The target is a lipoyl-binding domain-containing protein from Anaerolineae.

Target sequence: MEKYRVFIGENEYLIEIDGDRIWINGQPIYAGIHFLNENGLFMVEKDTGKREFYIEPQEDGTYRVITRGLQVDAVVESEKGRSKKRAEKKEAGAITAPIPGVVTNILVEAGDAVEHNQVLVVLESMKMLMEFRGPFDGLVEKVAVTKGQKVEKGDEMVRIKKVER

Starting nanobody, numbered sequentially along the chain: QVQLQESGGGLVQPGGSLRLSCAASGSLDGILAIGWYRQVPGKERELVATIPSDVLRMFADSARGRFTISRGNAKNTVYLQMNNLKPEDTAVYYCWSLQLLRGLVETWGQGTQVTVSS

The predicted pose of the binder on its target:
């Protein structure tokens, strides 16, 4: 029996694993979990269907989980080596590809002024369009991709420099 | 648990626009995602658009370039702006939310009919 504490935002979940059996906060979860490729793609199979998940370990020990309509960051703590760590901002303004995909649109150029929530770049992945928006008001410092370019997870696409007063 | 109420559906001509609204109330704890699905009779519900975070929006390919999704000011309201509507967009549109409470809890609104025909 393995036990983990998983934190998503301010919420904490107790995960218990015994072979193929999984409990979340004491509730049994009946699912098949299949590793599909070395890029961290998984398929979760339940009675009601199948869903693909991309799970990426981060440098700070957190895990990023992406699926259709969902993106969350999770902190996982085990009995042995544990790090209870809130996500730190790494490079504020660096917009990186969270999963492999193709750049379909770029709406900014280096030197442009941008506002919070302004659409910067669009990525197609998992048969979905992912619009990335400015995290704050600032200037476009760098555009590192071109339309039609294939990107891998972690590839920087756009960098925004915050304008301070 | 969250409670969801849609509005804004109706009849529109091809090329027209509609704006759907989803009001969220009740418990908003543990929300992982909120957005829109649609269902054509005889088919399964399909994703249209969601808001996973402040800086990310996700759309089905069928919505490419025509739909936008946004939140209202300091409100528990989500909007789907649908432009350049086509007959293929005819469906019941559902507001949808996923919460992680003691387990995963899906919540659906009652649906609002969108009909695109001349």
């Amino acid at each position: 029996m393995e036990k983990y504490r998983v934190f998503i935002g301010e919420n904490e979940y107790l995960i218990e694993i015994d072979g193929d059996r999984i409990w979340i906060n004491g509730q049994p979860i009946y699912a098949g979990i299949h590793f599909l490729n070395e890029n961290g793609l998984f398929m979760v199979e339940k009675d009601t269907g199948k869903r693909e998940f991309y799970i990426e370990p981060q440098e700070d020990g957190t895990y990023r989980v992406i699926t259709r309509g969902l993106q969350v960051d999770a902190v996982v703590e085990s009995e042995k080596g544990r790090s209870k760590k809130r996500a730190e901002k790494k490079e504020a303004g660096a917009i990186t590809a969270p999963i492999p995909g193709v750049v379909t649109n770029i709406l900014v150029e280096a030197g442009d002024a941008v506002e919070h929530n302004q659409v910067l770049v669009v990525l197609e992945s998992m048969k979905m369009l992912m619009e990335f928006r400015g995290p704050f008001d600032g200037l476009v410092e760098k555009v590192a991709v071109t339309k039609g370019q294939k990107v891998e997870k972690g590839d920087e696409m756009v960098r925004i420099k915050k304008v301070e007063r | 648990q969250v409670q969801l109420q849609e509005s804004g559906g109706g009849l529109v001509q091809p090329g027209g626009s509609l704006r759907l609204s989803c009001a969220a109330s009740g418990s908003l704890d543990g929300i992982l995602a909120i957005g829109w699905y649609r269902q054509v009779p005889g088919k399964e519900r399909e994703l249209v658009a969601t808001i996973p975070s402040d800086v990310l929006r996700m759309f089905a390919d069928s919505a490419r370039g025509r739909f936008t999704i946004s939140r209202g000011n300091a409100k528990n309201t989500v909007y789907l702006q649908m432009n350049n509507l086509k007959p293929e967009d005819t469906a019941v549109y559902y507001c949808w939310s996923l919460q992680l409470l003691r387990g995963l809890v899906e919540t659906w609104g009652q649906g609002t009919q969108v009909t695109v025909s001349s």

All structures and binding effects here are model predictions, and experiments might show something different.

Leu100→Val in the binder likely gives better binding than the starting design. In CDR3, the leucine lies against target Tyr13 and hydrogen-bonds to it through its backbone. The shorter valine gives up both interactions and meets target Asn11, while binder Leu32 loses touch with target Leu70. The contacts alone do not explain the gain, though a smaller side chain may let the loop settle more comfortably. This mutant becomes the running best.

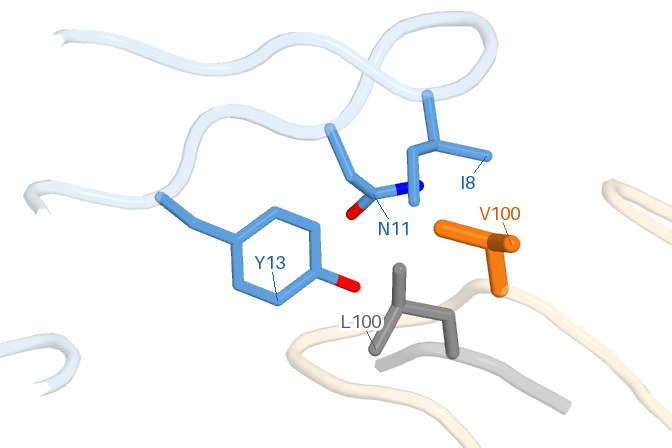
Leu100→Val beside target Ile8, Asn11 and Tyr13, with the old side chain gray, the new one orange and target residues blue. Only one of the repeated predictions is pictured each time, with dashes for its possible hydrogen bonds; the text goes by what most predictions agree on, which may be fewer bonds.

With Asp54→His in place, the binder is predicted to underperform the running best by a wide margin. The CDR2 aspartate hydrogen-bonds to target His116, whereas the mutant has no dependable docked position. A bulkier ring without the negative charge may fit poorly beside the target's own histidine. Asp54 stays.

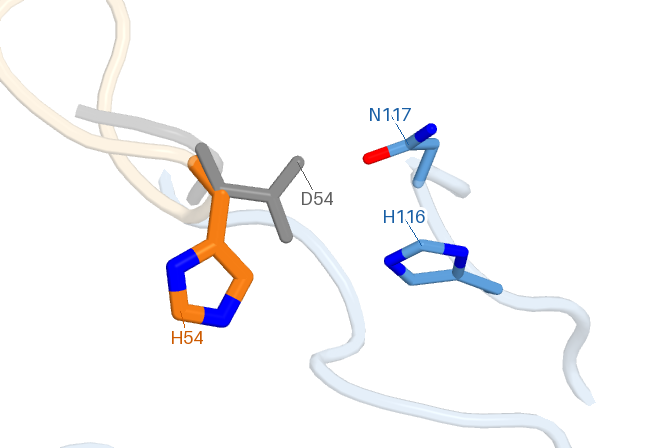
Asp54→His near target His116 and Asn117.

Honestly, the Arg57→Met, Leu101→Phe, Leu104→Pro mutant looks like a big step backward in the predictions. In the running best, CDR2 Arg57 pairs its backbone with target Glu131 and lies against the like-charged target Arg133. In CDR3, the Leu101 backbone bonds to target Asn11, and Leu104 grazes target Tyr13. The mutant cannot be placed reliably. Methionine would remove the charge repulsion, but proline could distort CDR3; the effects cannot be separated, and all are dropped.

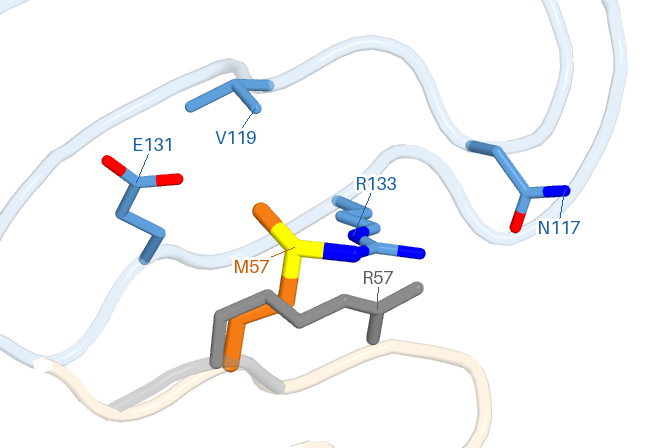
Arg57→Met near target Asn117, Glu131 and Arg133.

Phe59→Tyr, Leu101→Ala and Leu104→Thr in the binder likely make it a much poorer binder than the running best. Phe59, in CDR2, pairs its backbone with target Leu129 and rests against target Glu131. Tyrosine only adds a hydroxyl, while the other mutations trim hydrophobic bulk from CDR3 near target Asn11 and Tyr13. That trimming might matter, but without a credible complex the cause stays open. None is kept.

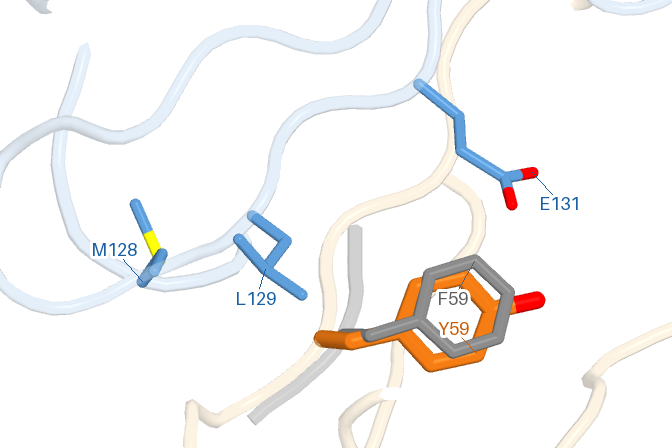
Phe59→Tyr beside target Met128, Leu129 and Glu131.

With Val55→Glu in place, the binder is expected to fall far short of the running best. This CDR2 valine makes a backbone hydrogen bond with target Arg133 and touches target Pro135. Glutamate could in principle keep that bond, yet no convincing binding arrangement emerges in this sequence background. The contacts do not say why, and the running best is unchanged.

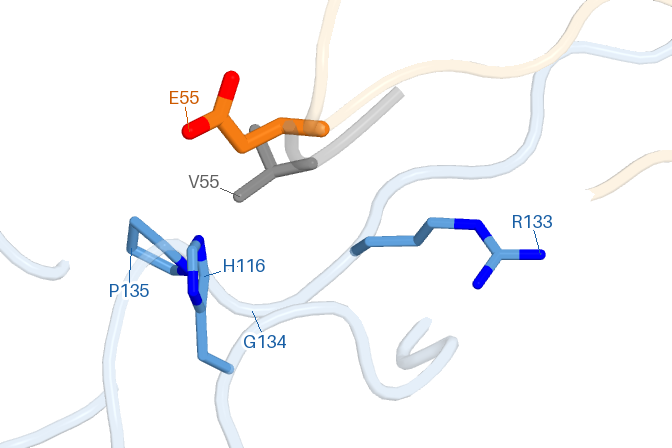
Val55→Glu near target His116, Arg133, Gly134 and Pro135.

The Leu98→Lys, Leu101→Trp, Gly103→Arg mutant looks like a major setback in the modelling. Within CDR3, Leu98 meets target Leu70, Leu101 bonds to target Asn11, and Gly103 just brushes target Tyr13. The mutant's placement is unresolved. Lysine brings charge to a hydrophobic contact, and tryptophan and arginine could crowd the loop, so there are several suspects. The set is discarded.

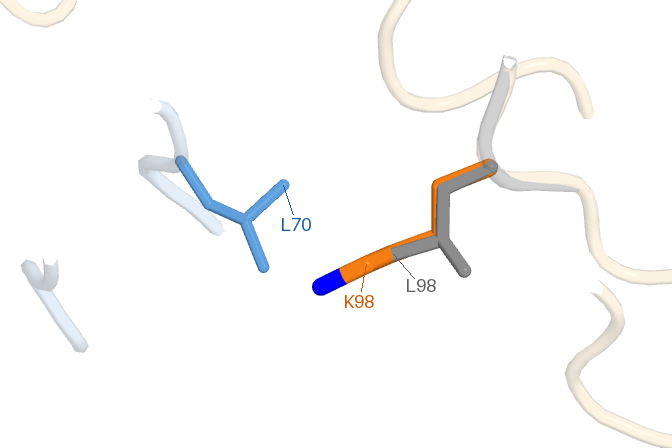
Leu98→Lys beside target Leu70, overlaid on the earlier design's pose.

Leu32→Gln, Asp54→Phe and Gly103→Asn in the binder likely leave it far weaker than the running best. CDR1 Leu32 touches target Val72, a nonpolar partner that should suit glutamine less well. Phenylalanine cannot reproduce the Asp54 side chain's hydrogen bonding near target His116, and asparagine reduces flexibility at position 103. No trustworthy complex is found, no single mutation can be blamed, and none carries forward.

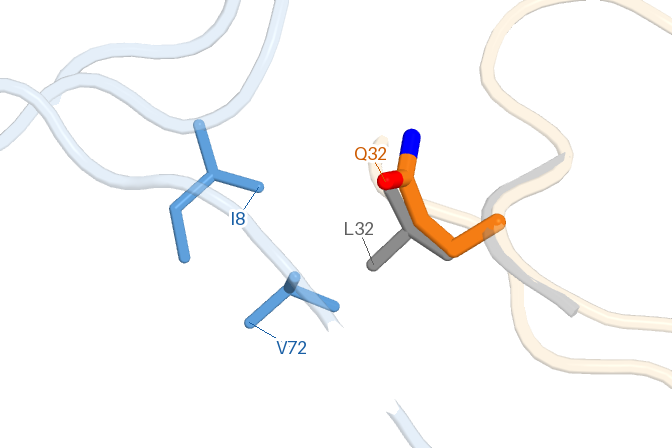
Leu32→Gln near target Ile8 and Val72, overlaid on the earlier design's pose.

With Arg57→Tyr, Phe59→Tyr and Leu98→Phe in place, the binder is predicted to outperform the running best. Tyr57 keeps the backbone bond to target Glu131 and still lies against target Arg133, now without a competing positive charge. Tyr59 preserves the contacts with target Leu129 and Glu131, Phe98 keeps target Leu70, and binder Leu104 settles against target Tyr13. Relief of repulsion is a plausible explanation, although the credit belongs to the group. Tyr59 is evidently tolerated here, which shifts suspicion for its earlier loss toward the accompanying CDR3 mutations. All three join the running best.

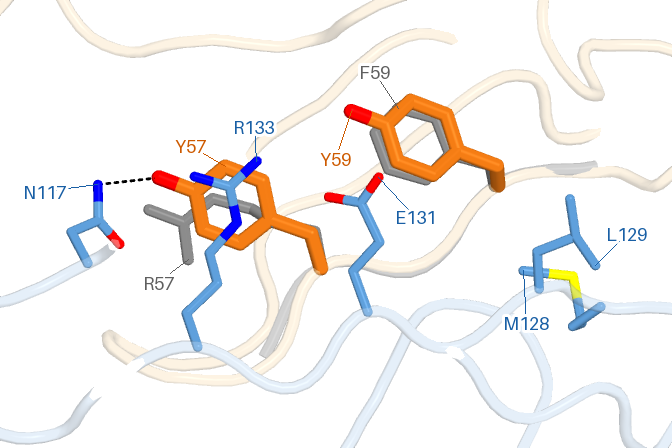
Arg57→Tyr and Phe59→Tyr alongside target Met128, Leu129, Glu131 and Arg133.

Honestly, the Leu56→Pro, Arg102→Leu, Leu104→Phe mutant looks like a long step backward in predicted binding. CDR2 Leu56 nestles against target Met130 and Phe132. In CDR3, Arg102 only skims target Asn11, while Leu104 covers target Ile8 and Tyr13. The mutant has no well-defined binding position. Proline could disrupt the CDR2 stretch that pairs with the target's backbone, but the CDR3 mutations may also contribute. All are set aside.

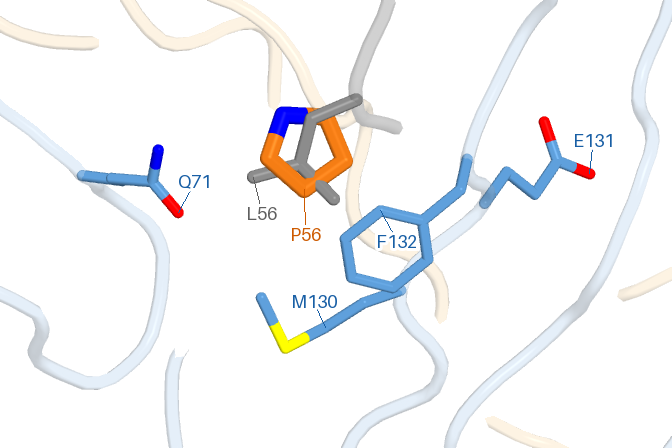
Leu56→Pro near target Gln71, Met130, Glu131 and Phe132.

Leu32→Phe in the binder likely makes it a poorer binder than the running best. The ring still touches target Val72, as leucine does, but gains no new partner, and binder Leu104 loses its contact with target Ile8. The extra bulk in CDR1 may nudge CDR3 out of place. Leu32 is retained.

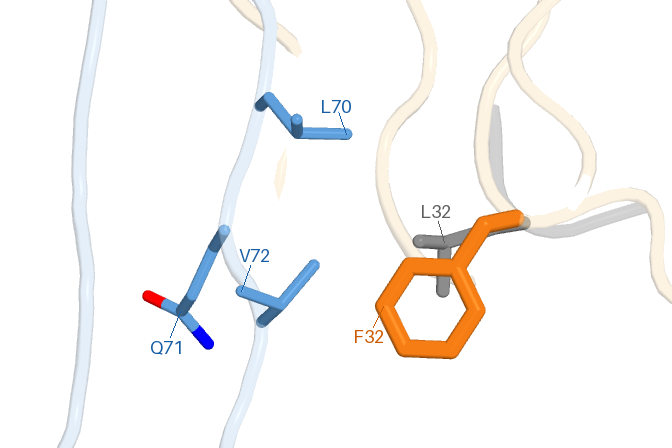
Leu32→Phe beside target Leu70, Gln71 and Val72.

With Trp96→Tyr, Gly103→Pro and Leu104→Lys in place, the binder is expected to underperform the running best badly. Among these CDR3 residues, Trp96 rests against target Leu70, the Gly103 backbone now bonds to target Asn11, and Leu104 contacts target Ile8 and Tyr13. The mutant does not dock convincingly. A smaller ring, a stiffened backbone with no amide hydrogen, and a charge on a hydrophobic patch could each be costly. None is adopted.

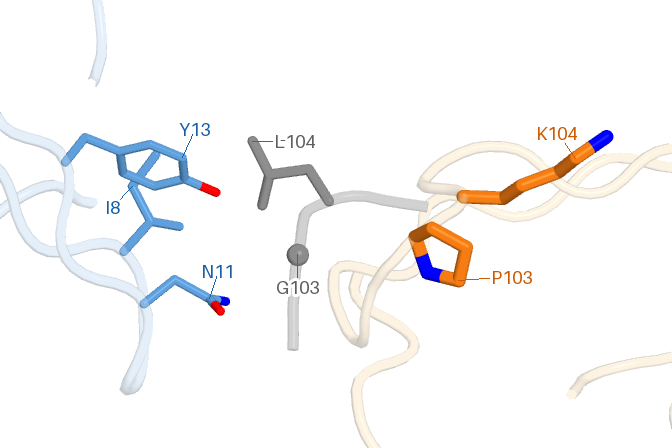
Gly103→Pro and Leu104→Lys near target Ile8, Asn11 and Tyr13, overlaid on the earlier design's pose.

The Thr50→Val, Tyr59→Trp, Leu101→Ile mutant looks like a steep decline in the predictions. CDR2 Thr50 hydrogen-bonds to the backbone of target Gly69, and valine has a similar shape but lacks the hydroxyl. Tryptophan enlarges the ring beside target Glu131, and isoleucine adds branching close to the backbone that bonds to target Asn11. With the mutant's position uncertain, these remain possible explanations only, and the running best stands.

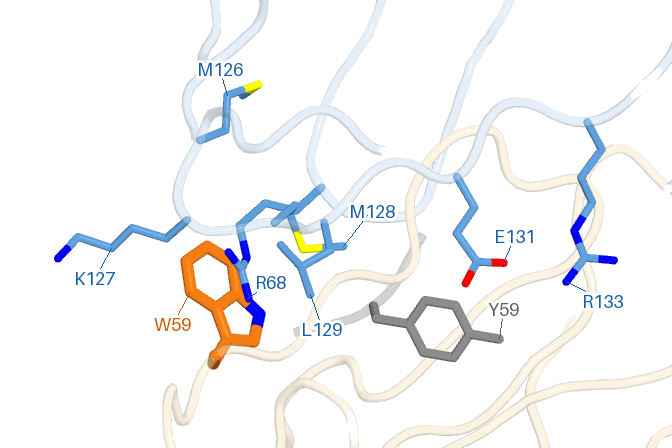
Tyr59→Trp near target Met128, Leu129 and Glu131, overlaid on the earlier design's pose.

Leu28→Ile, Pro52→Leu and Val55→Glu in the binder likely yield a better binder than the running best. CDR1 position 28 makes no lasting target contact either way. In CDR2, Leu52 keeps proline's contact with target Leu70 and also reaches target Gln71, while Glu55 preserves valine's interactions with target Arg133 and Pro135. Binder framework residue Leu47 gains contact with target Gly69. Binder Asp54 now touches target His116 without its hydrogen bond, and framework Arg64 loses a salt bridge to target Glu124, so neither bond seems essential.

Val55→Glu alone was strongly unfavorable earlier, so its effect appears to depend on context. Perhaps Leu52 or the already adopted Tyr57 helps accommodate it, but no mutant tests this. All three mutations enter the running best.

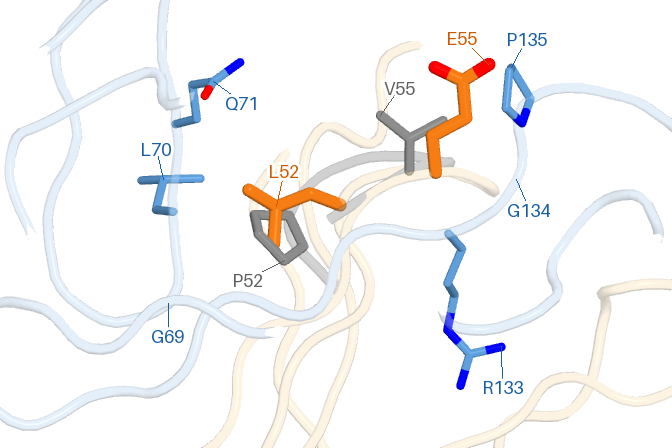
Pro52→Leu and Val55→Glu near target Leu70, Gln71, Arg133 and Pro135.

With Met58→Asp in place, the binder is predicted to trail the running best by a long way. The CDR2 methionine sits against target Gly69 and Met128, and the mutant yields no reliable complex. Aspartate is shorter and charged, so it probably leaves this space unfilled while being costly to shield from water. Met58 stays.

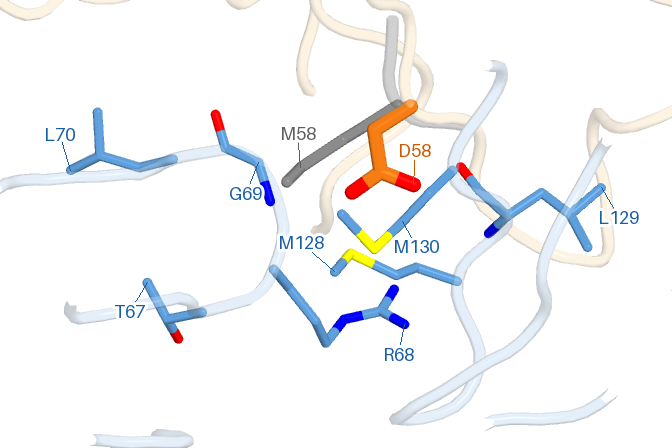
Met58→Asp near target Gly69, Met128 and Met130, overlaid on the earlier design's pose.

Honestly, the Tyr57→Thr, Tyr59→Arg, Phe98→Val mutant looks like a large step backward in modelled binding. The backbone pairing survives, Thr57 adds hydrogen bonds to target Glu131 and Arg133, Arg59 forms a salt bridge with target Glu131, and Val98 still touches target Leu70. Binder Met58 and Trp96 also gain target Met130 and Gly69, respectively. However, binder Leu52 loses target Gln71, Arg64 loses target Leu129, and Gly103 loses its bond to target Asn11. The new polar bonds, which must compete with water, may not repay the loss of the aromatic rings. The mutant is dropped.

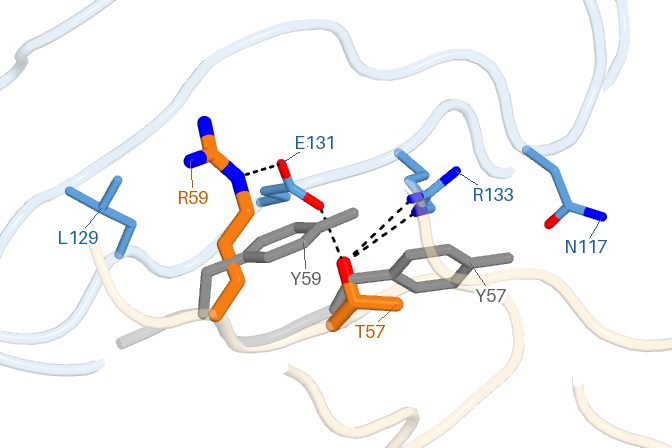
Tyr57→Thr and Tyr59→Arg beside target Leu129, Glu131 and Arg133.

The best design overall carries Leu28→Ile, Pro52→Leu, Val55→Glu, Arg57→Tyr, Phe59→Tyr, Leu98→Phe and Leu100→Val. It is predicted to bind far better than the starting nanobody, with a confidently modelled interface.

Final sequence: QVQLQESGGGLVQPGGSLRLSCAASGSIDGILAIGWYRQVPGKERELVATILSDELYMYADSARGRFTISRGNAKNTVYLQMNNLKPEDTAVYYCWSFQVLRGLVETWGQGTQVTVSS

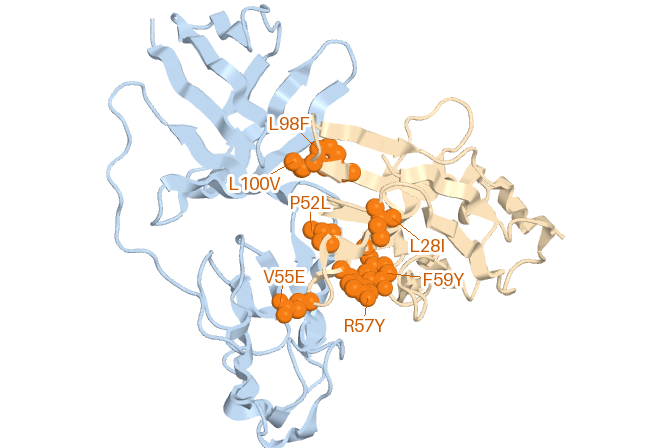
The final complex, with the target pale blue, the binder pale orange and side chains that differ from the start as orange spheres.

For this target, the predictions favor a CDR2 whose backbone at positions 55, 57 and 59 pairs with target Arg133, Glu131 and Leu129. Along that stretch, they favor tyrosines at 57 and 59, with hydrophobic Leu56 against target Met130 and Phe132 and Met58 against target Met128. Binder Thr50 offers a hydroxyl to target Gly69, and the small Asp54 fits beside target His116. Nonpolar side chains cover the target's other patches: binder Leu52, Trp96 and Phe98 at Leu70, binder Leu32 at Val72, and binder Val100 and Leu104 around Ile8 and Tyr13. The backbones of binder Leu101 and Gly103 bond to target Asn11.

The clearest things to avoid are aspartate at 58, histidine at 54 and phenylalanine at 32, while glutamate at 55 works only in a suitable background. More tentatively, since these mutations come in groups, the predictions disfavor proline at 56, 103 or 104, lysine at 98 or 104, replacing Leu101, and trading aromatic contacts for extra polar bonds.